Student: The target is molybdenum cofactor biosynthesis protein MoaE from a Candidatus Bathyarchaeota archaeon.

Target sequence: MKIKARVLDSFLVSKKGVTLKTLITFIKKCGETGEDGAIGIFLGIVRGKTHQKEKVKHLEFDAYREKAEEAFKKIAEEAKKLYGVNNILIHHVTGKVRVGERIMIVAVSGKSRKNVFPALEDIVEKVKKEALIWKKETLEDGKSYWIEYKG

Starting minibinder: MSEEVKIRLRLGDREVVLKIESREEARSLLRMLKRMGGEDKETLFAAFYILVKSYGSKEEFERFKKNAEKLKDDAVKALKELIKELEKALK

A model of the two together, with the target as the first chain:
């Protein structure tokens, strides 16, 4: 039973496809054990407009990598204990990402949807709240703003 | 045309210069930093680390990165100084 929590540069996520490749490997391994009956996946992607309908050019995410990865690992460990899930994958991007590119993935495996869905929701919310990830939004007019990620 | 905001900070026995590309960006940063007033030392340190990475020179960031754990208390102090200096620069 396994936790993988990484903060990855946008080159690895967007150009090299590391997050999607890791997800495929995660799915295969969960299927091989016979212990999992469900996998839940959340994939965060860059939207083209802000909540105020302004057009987004790109986002930039940043974190102190080691601190953020420690926080993600603690979130995952707590979720395994609380919800009885088996495997957890957390990736979050750092660097510049454009509209439609991937920001984060959370994948959770467990014996049934009754374990997996609550765990997935809780992890996603905690990653957005408790981990120090800074988000800078650059609009089509070239203006940039630091935005609270918790939204 | 946005006006650059330059802030000098004491970090231990050295000075770090942060260059923020526009006043608008600096105001958004100030607003965010003010909301962090109740955060613990580790969170404030991580915030300052991100800021040196974002706005310091490459040489300044690499030096800070190499010595980060030893400079933790100094970084928290520098973050608090940054808030004050941003308030001055943006008034």
């Amino acid at each position: 039973m396994k936790i993988k929590a990484r903060v990855l540069d946008s080159f690895l996520v967007s150009k090299k496809g590391v997050t999607l490749k890791t997800l495929i490997t995660f799915i295969k391994k969960c299927g091989e054990t016979g212990e999992d009956g469900a996998i839940g996946i959340f994939l965060g992607i860059v939207r083209g407009k802000t909540h105020q309908k302004e057009k987004v050019k790109h986002l930039e995410f940043d974190a102190y990598r080691e601190k953020a990865e420690e926080a993600f690992k603690k979130i995952a460990e707590e979720a395994k204990k609380l919800y009885g899930v088996n495997n957890i994958l957390i990736h979050h991007v750092t660097g510049k990402v454009r509209v439609g590119e991937r920001i984060m993935i959370v994948a959770v495996s467990g014996k049934s949807r009754k374990n997996v869905f609550p765990a997935l929701e809780d992890i996603v919310e905690k990653v957005k709240k408790e981990a120090l990830i800074w988000k800078k939004e650059t609009l089509e007019d070239g203006k940039s703003y630091w935005i609270e990620y918790k939204g | 045309m946005s006006e650059e905001v330059k802030i000098r900070l004491r970090l231990g026995d050295r000075e770090v210069v942060l260059k923020i590309e526009s006043r608008e960006e600096a105001r958004s940063l100030l607003r965010m930093l003010k909301r962090m007033g109740g955060e613990d030392k580790e969170t404030l340190f991580a915030a300052f680390y991100i800021l040196v990475k974002s706005y310091g020179s490459k040489e300044e960031f690499e030096r800070f990165k190499k010595n980060a754990e030893k400079l933790k208390d100094d970084a928290v102090k520098a973050l608090k100084e940054l808030i004050k200096e941003l308030e001055k620069a943006l008034k």

All structures and binding effects here are computed predictions, not laboratory measurements.

The first round changes binder Met36 to Leu and Ala46 to Ile. Met36 rests on target Trp134, and Ala46 on target Tyr64 and Leu132. What happens?

Tutor: The pair is predicted to bind far better and becomes the incumbent. Leu36 only grazes Trp134, while Ile46 keeps both partners and adds target Lys67. The larger hydrophobic side chain probably fills that patch better, though this round cannot divide the credit.

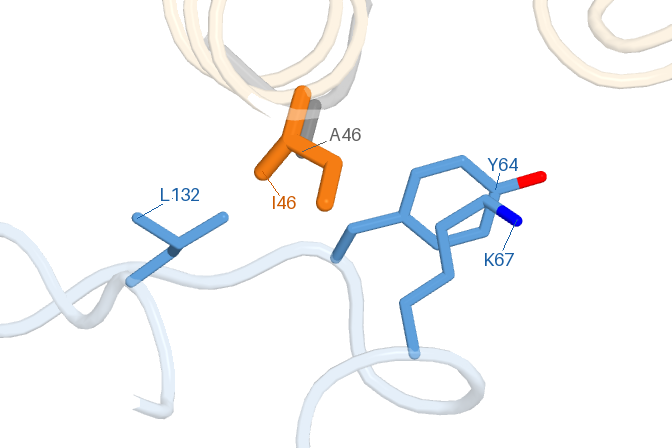
Ala46 to Ile beside target Tyr64, Lys67 and Leu132, with the old side chain gray, the new one orange and target residues blue. In every panel, a dashed line is a polar contact in that particular model; the text counts only contacts that most of the models share.

Student: What about Ile46 to Tyr, at that same patch, with Lys70 to Glu, where the lysine has no lasting target contact?

Tutor: That is inferior by the score. Tyr46 hydrogen-bonds to the backbone of target Ala63 but leaves Lys67 and Leu132, and binder Glu42 loses its salt bridge to Lys67. The ring may fit poorly, although Glu70, still without a partner, could contribute.

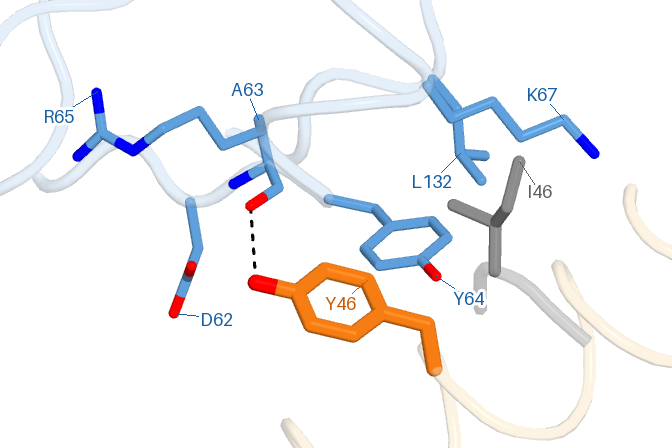
Ile46 to Tyr near target Ala63, Tyr64, Lys67 and Leu132.

Student: Binder Glu69 forms a salt bridge with target Lys67. How does Glu69 to Tyr fare?

Tutor: It is predicted to weaken binding. Tyrosine lies against target Tyr64 and Lys67, but that packing apparently cannot repay the lost charge pair.

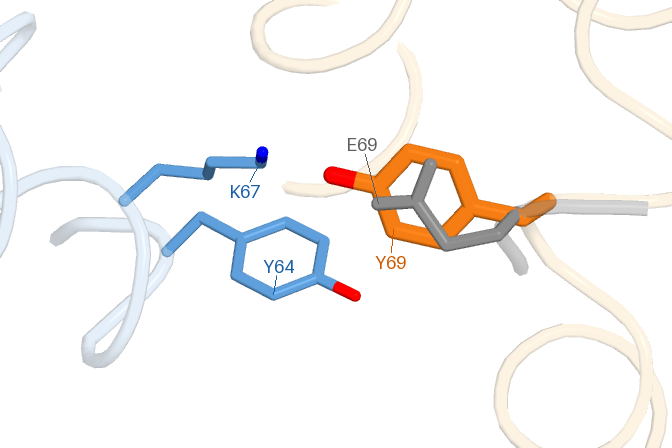
Glu69 to Tyr beside target Tyr64 and Lys67.

Student: And Ile50 to Arg? The isoleucine sits against target Asp62, Ala63 and Trp134.

Tutor: Predicted binding is far worse, and the binder cannot be placed reliably. There are no trustworthy contacts to read, but a long, charged side chain plausibly disrupts this largely nonpolar spot.

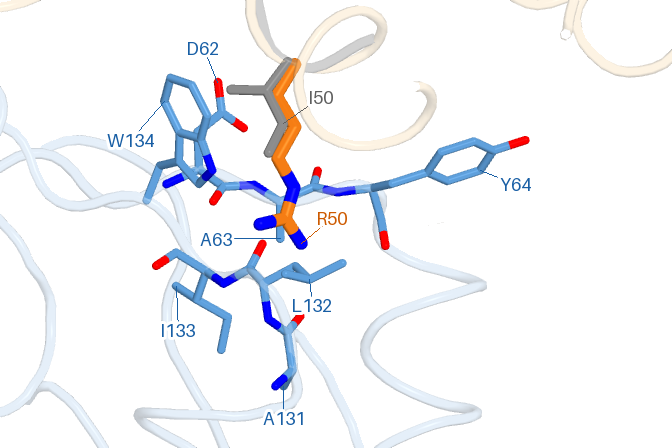
Ile50 to Arg, laid onto the earlier design's pose, near target Asp62, Ala63 and Trp134.

Student: Binder Ser54 just brushes target Asp62 and Trp146. What does Ser54 to Gln do?

Tutor: It is predicted to strengthen binding greatly, making this the incumbent. Gln54 hydrogen-bonds to target Glu60, Asp62 and Lys136 and leans on Trp146. Its longer reach probably helps, and its amide can both donate bonds to acids and accept one from lysine.

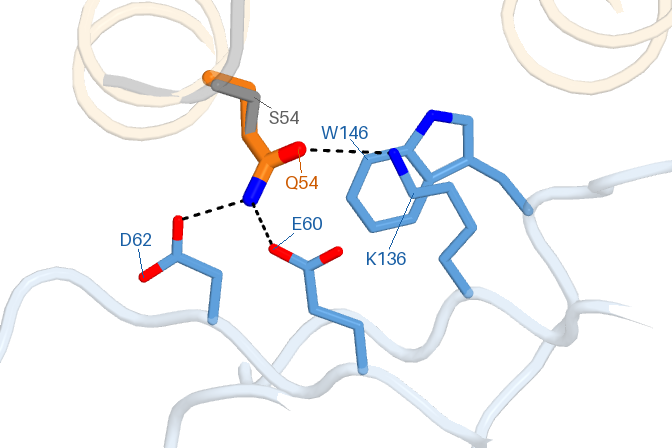
Ser54 to Gln among target Glu60, Asp62, Lys136 and Trp146.

Student: Next come Ile50 to Val and Tyr55 to Ile. Ile50 meets target Asp62, Ala63 and Trp134, and Tyr55 hydrogen-bonds to target Trp146.

Tutor: Together they are predicted to bind worse. Val50 keeps the same partners, but Ile55 hardly reaches Trp146, and binder Gln54 loses its bond to target Lys136. Either smaller side chain might loosen the fit.

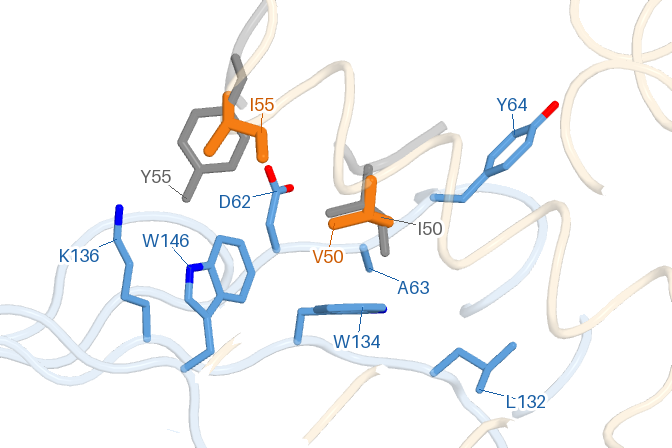
Ile50 to Val and Tyr55 to Ile near target Asp62, Ala63, Trp134 and Trp146.

Student: Take Ile46 to Ala with Gln54 to Arg. Ile46 covers target Tyr64, Lys67 and Leu132, while Gln54 bonds to target Glu60, Asp62 and Lys136.

Tutor: By the score, this is far inferior. Ala46 gives up Lys67. Arg54 forms a salt bridge with Glu60 but brings positive charge close to Lys136, and binder Lys53 loses its bridge to Asp62. Reduced packing and repulsion may both matter.

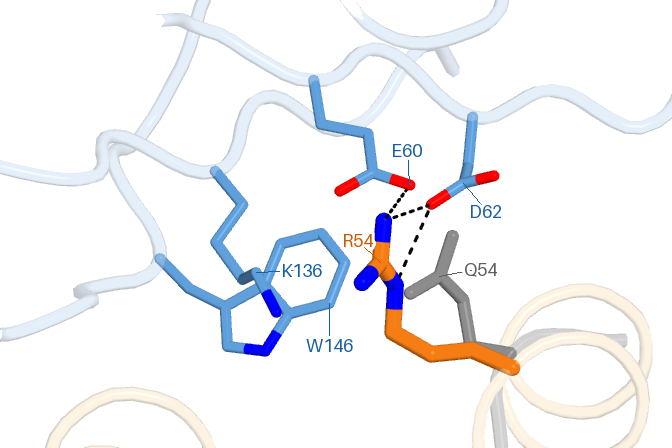
Gln54 to Arg among target Glu60, Asp62, Lys136 and Trp146.

Student: Binder Tyr49 lies against target Tyr64. What about Tyr49 to Leu?

Tutor: The prediction is much weaker binding. Leu49 still meets Tyr64, but binder Phe45 no longer does, and the bridge from binder Glu69 to target Lys67 disappears. The aromatic ring may support this whole cluster.

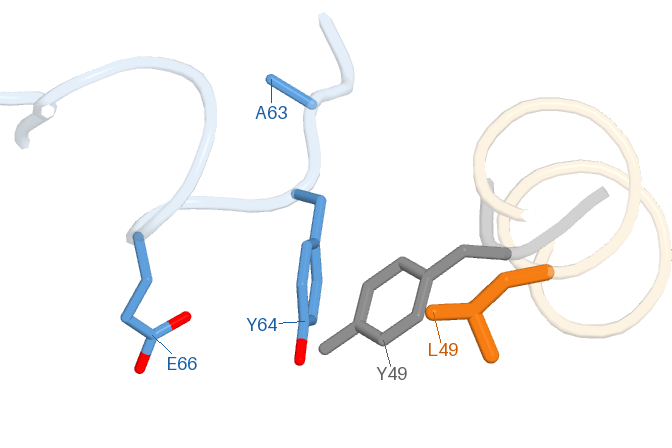
Tyr49 to Leu near target Ala63, Tyr64 and Glu66.

Student: Suppose Tyr49 to Gln, again facing target Tyr64, comes with Glu25 to Tyr. Glu25 has a salt bridge to target Lys136.

Tutor: That design is far inferior by the score, with no dependable binding arrangement. Losing the ring, the charge pair or both could be responsible.

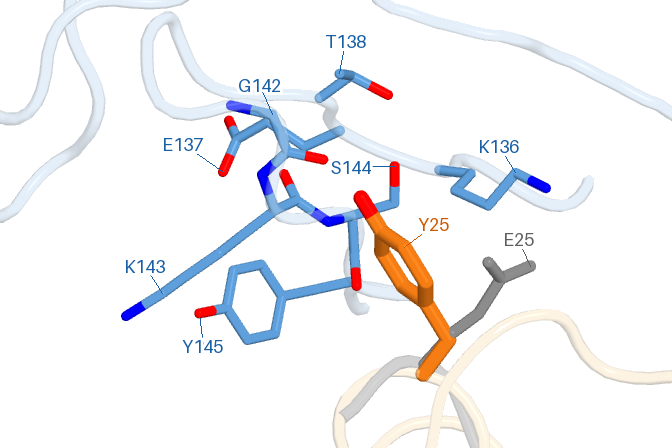
Glu25 to Tyr, laid onto the earlier design's pose, near target Lys136, Ser144 and Tyr145.

Student: How about Ser28 to Arg and Leu36 to Ile? Ser28 touches target Tyr145 and hydrogen-bonds to the backbone of target Trp146. Leu36 contacts target Trp134 in the incumbent.

Tutor: They are predicted to weaken binding sharply. Arg28 keeps Tyr145 but loses the backbone bond, Ile36 only skims Trp134, and binder Leu29 leaves both tryptophans. Arginine may be too large beside this strand, though its effect is not isolated.

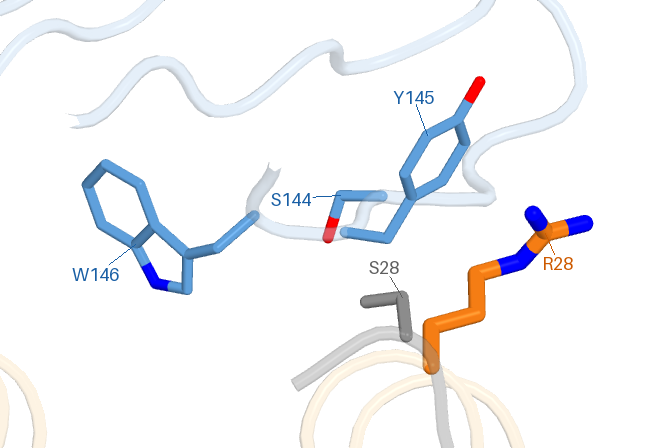
Ser28 to Arg beside target Ser144, Tyr145 and Trp146.

Student: And Ile46 to Met alone, at the patch of target Tyr64, Lys67 and Leu132?

Tutor: It is predicted to bind worse. Methionine reaches all three, so those contacts do not explain the drop. Binder Glu69 does lose its bridge to Lys67, and isoleucine's compact, branched shape may hold the area more steadily.

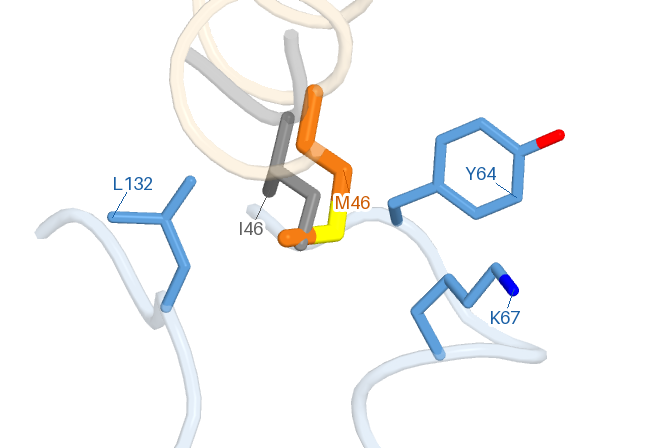
Ile46 to Met beside target Tyr64, Lys67 and Leu132.

Student: Consider Glu25 to Trp with Ala47 to Leu. Glu25 pairs with target Lys136, and Ala47 sits against target Trp134.

Tutor: Predicted binding falls a long way. Trp25 touches target Lys136, Ser144 and Trp146 but cannot form a salt bridge. Leu47 still meets Trp134, while binder Leu36 loses it. The missing charge or crowding could be the cause.

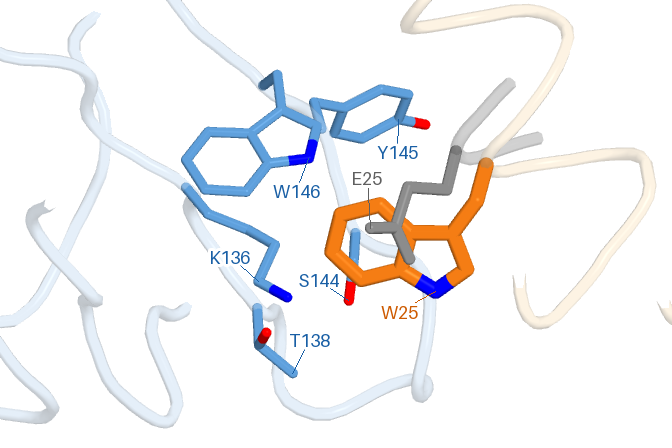
Glu25 to Trp near target Lys136, Ser144 and Trp146.

Student: What of Ala47 to Ser, also against target Trp134, with Leu82 to Phe? Leu82, in the binder's third helix, makes no sustained target contact.

Tutor: This is superior by the score and takes over as incumbent. Ser47 has only a faint contact with Trp134, and Phe82 has no regular target partner. Binder Leu33 replaces Leu36 against Trp134, while binder Gln54 settles against target Asp62 but loses its bond to target Lys136. These shifts do not clearly explain the gain, and neither substitution can be credited alone.

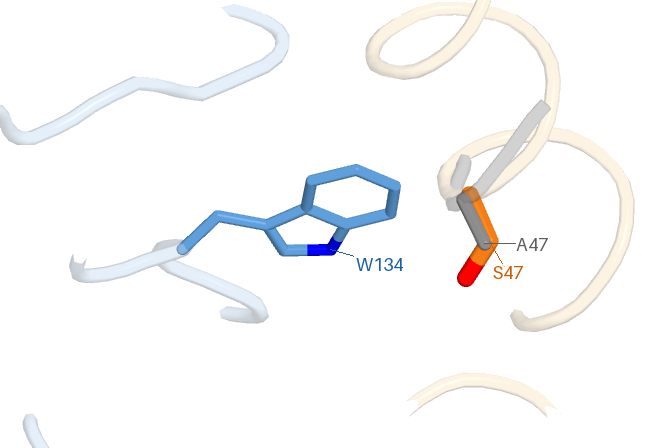
Ala47 to Ser beside target Trp134.

Student: Now Arg35 to Lys and Tyr55 to Leu. Arg35 forms a salt bridge with target Glu148, and Tyr55 bonds to and rests on target Trp146.

Tutor: The score is essentially unchanged, so the incumbent stays. Lys35 preserves the bridge. Leu55 loses hold of the target, but binder Glu25 gains a hydrogen bond to Trp146, which perhaps compensates.

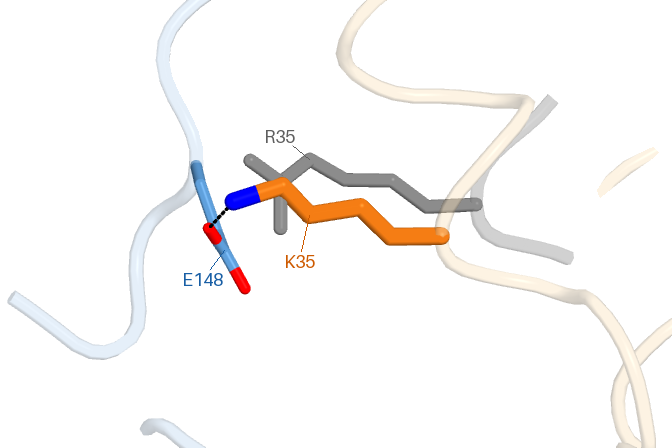
Arg35 to Lys beside target Glu148.

Student: How does Tyr49 to Asp do, opposite target Tyr64?

Tutor: It is predicted to bind far worse. Asp49 still touches Tyr64, but binder Glu69 loses its bridge to target Lys67. A short, charged group is probably a poor substitute for a broad ring.

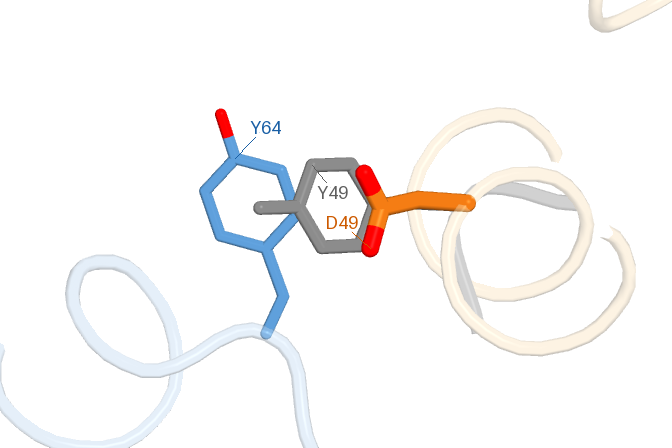
Tyr49 to Asp beside target Tyr64.

Student: And Tyr49 to Met, against the same target tyrosine?

Tutor: Methionine is far inferior by the score. It keeps the Tyr64 contact, yet binder Phe45 loses its own and the Glu69 bridge breaks, as with leucine. Hydrophobicity alone seems insufficient here.

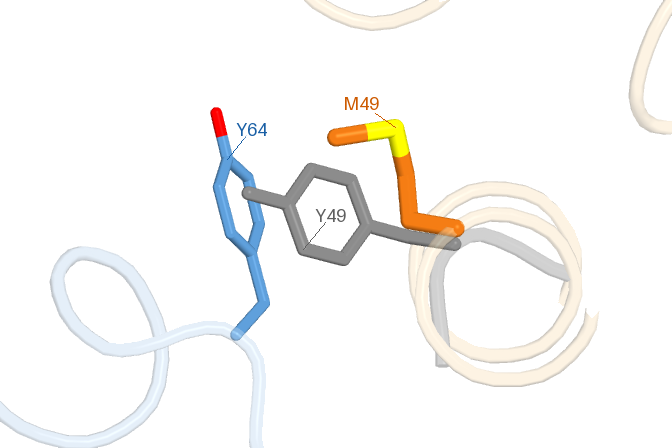
Tyr49 to Met beside target Tyr64.

Student: Which design comes out best overall?

Tutor: The one carrying Met36 to Leu, Ala46 to Ile, Ala47 to Ser, Ser54 to Gln and Leu82 to Phe. It is predicted to bind far better than the start, with a confidently modelled interface.

Its sequence: MSEEVKIRLRLGDREVVLKIESREEARSLLRMLKRLGGEDKETLFISFYILVKQYGSKEEFERFKKNAEKLKDDAVKALKEFIKELEKALK

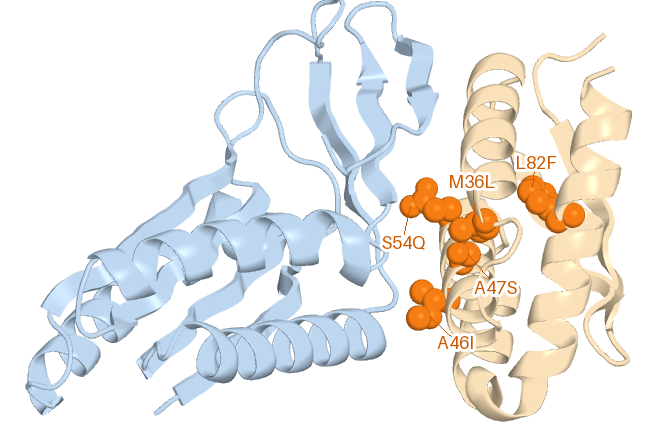
The whole final complex, target pale blue and binder pale orange, with side chains that differ from the start as orange spheres.

Student: So what does this target want from a binder?

Tutor: The predictions favor hydrophobic cover for target Trp134 and Trp146, supplied by binder Leu29 and Met32, with Leu33, Ile50 and Leu51 also against Trp134. Around target Tyr64, they favor branched Ile46 and aromatic Tyr49, alongside Phe45. At binder position 54, they favor a neutral amide long enough to reach target Glu60 and Asp62.

The best design also keeps small Ser28 bonded to the target backbone, and complementary charges: binder Glu25 with target Lys136, Glu42 and Glu69 with target Lys67, Lys53 with target Asp62, and Arg35 with target Glu148, where lysine appears acceptable.

The predictions argue against removing the ring at binder position 49, or placing arginine at 50, methionine at 46 or tyrosine at 69. Less certainly, because these came in paired substitutions, they disfavor aromatics at 25 and 46, leucine at 47, and arginine at 28 or 54.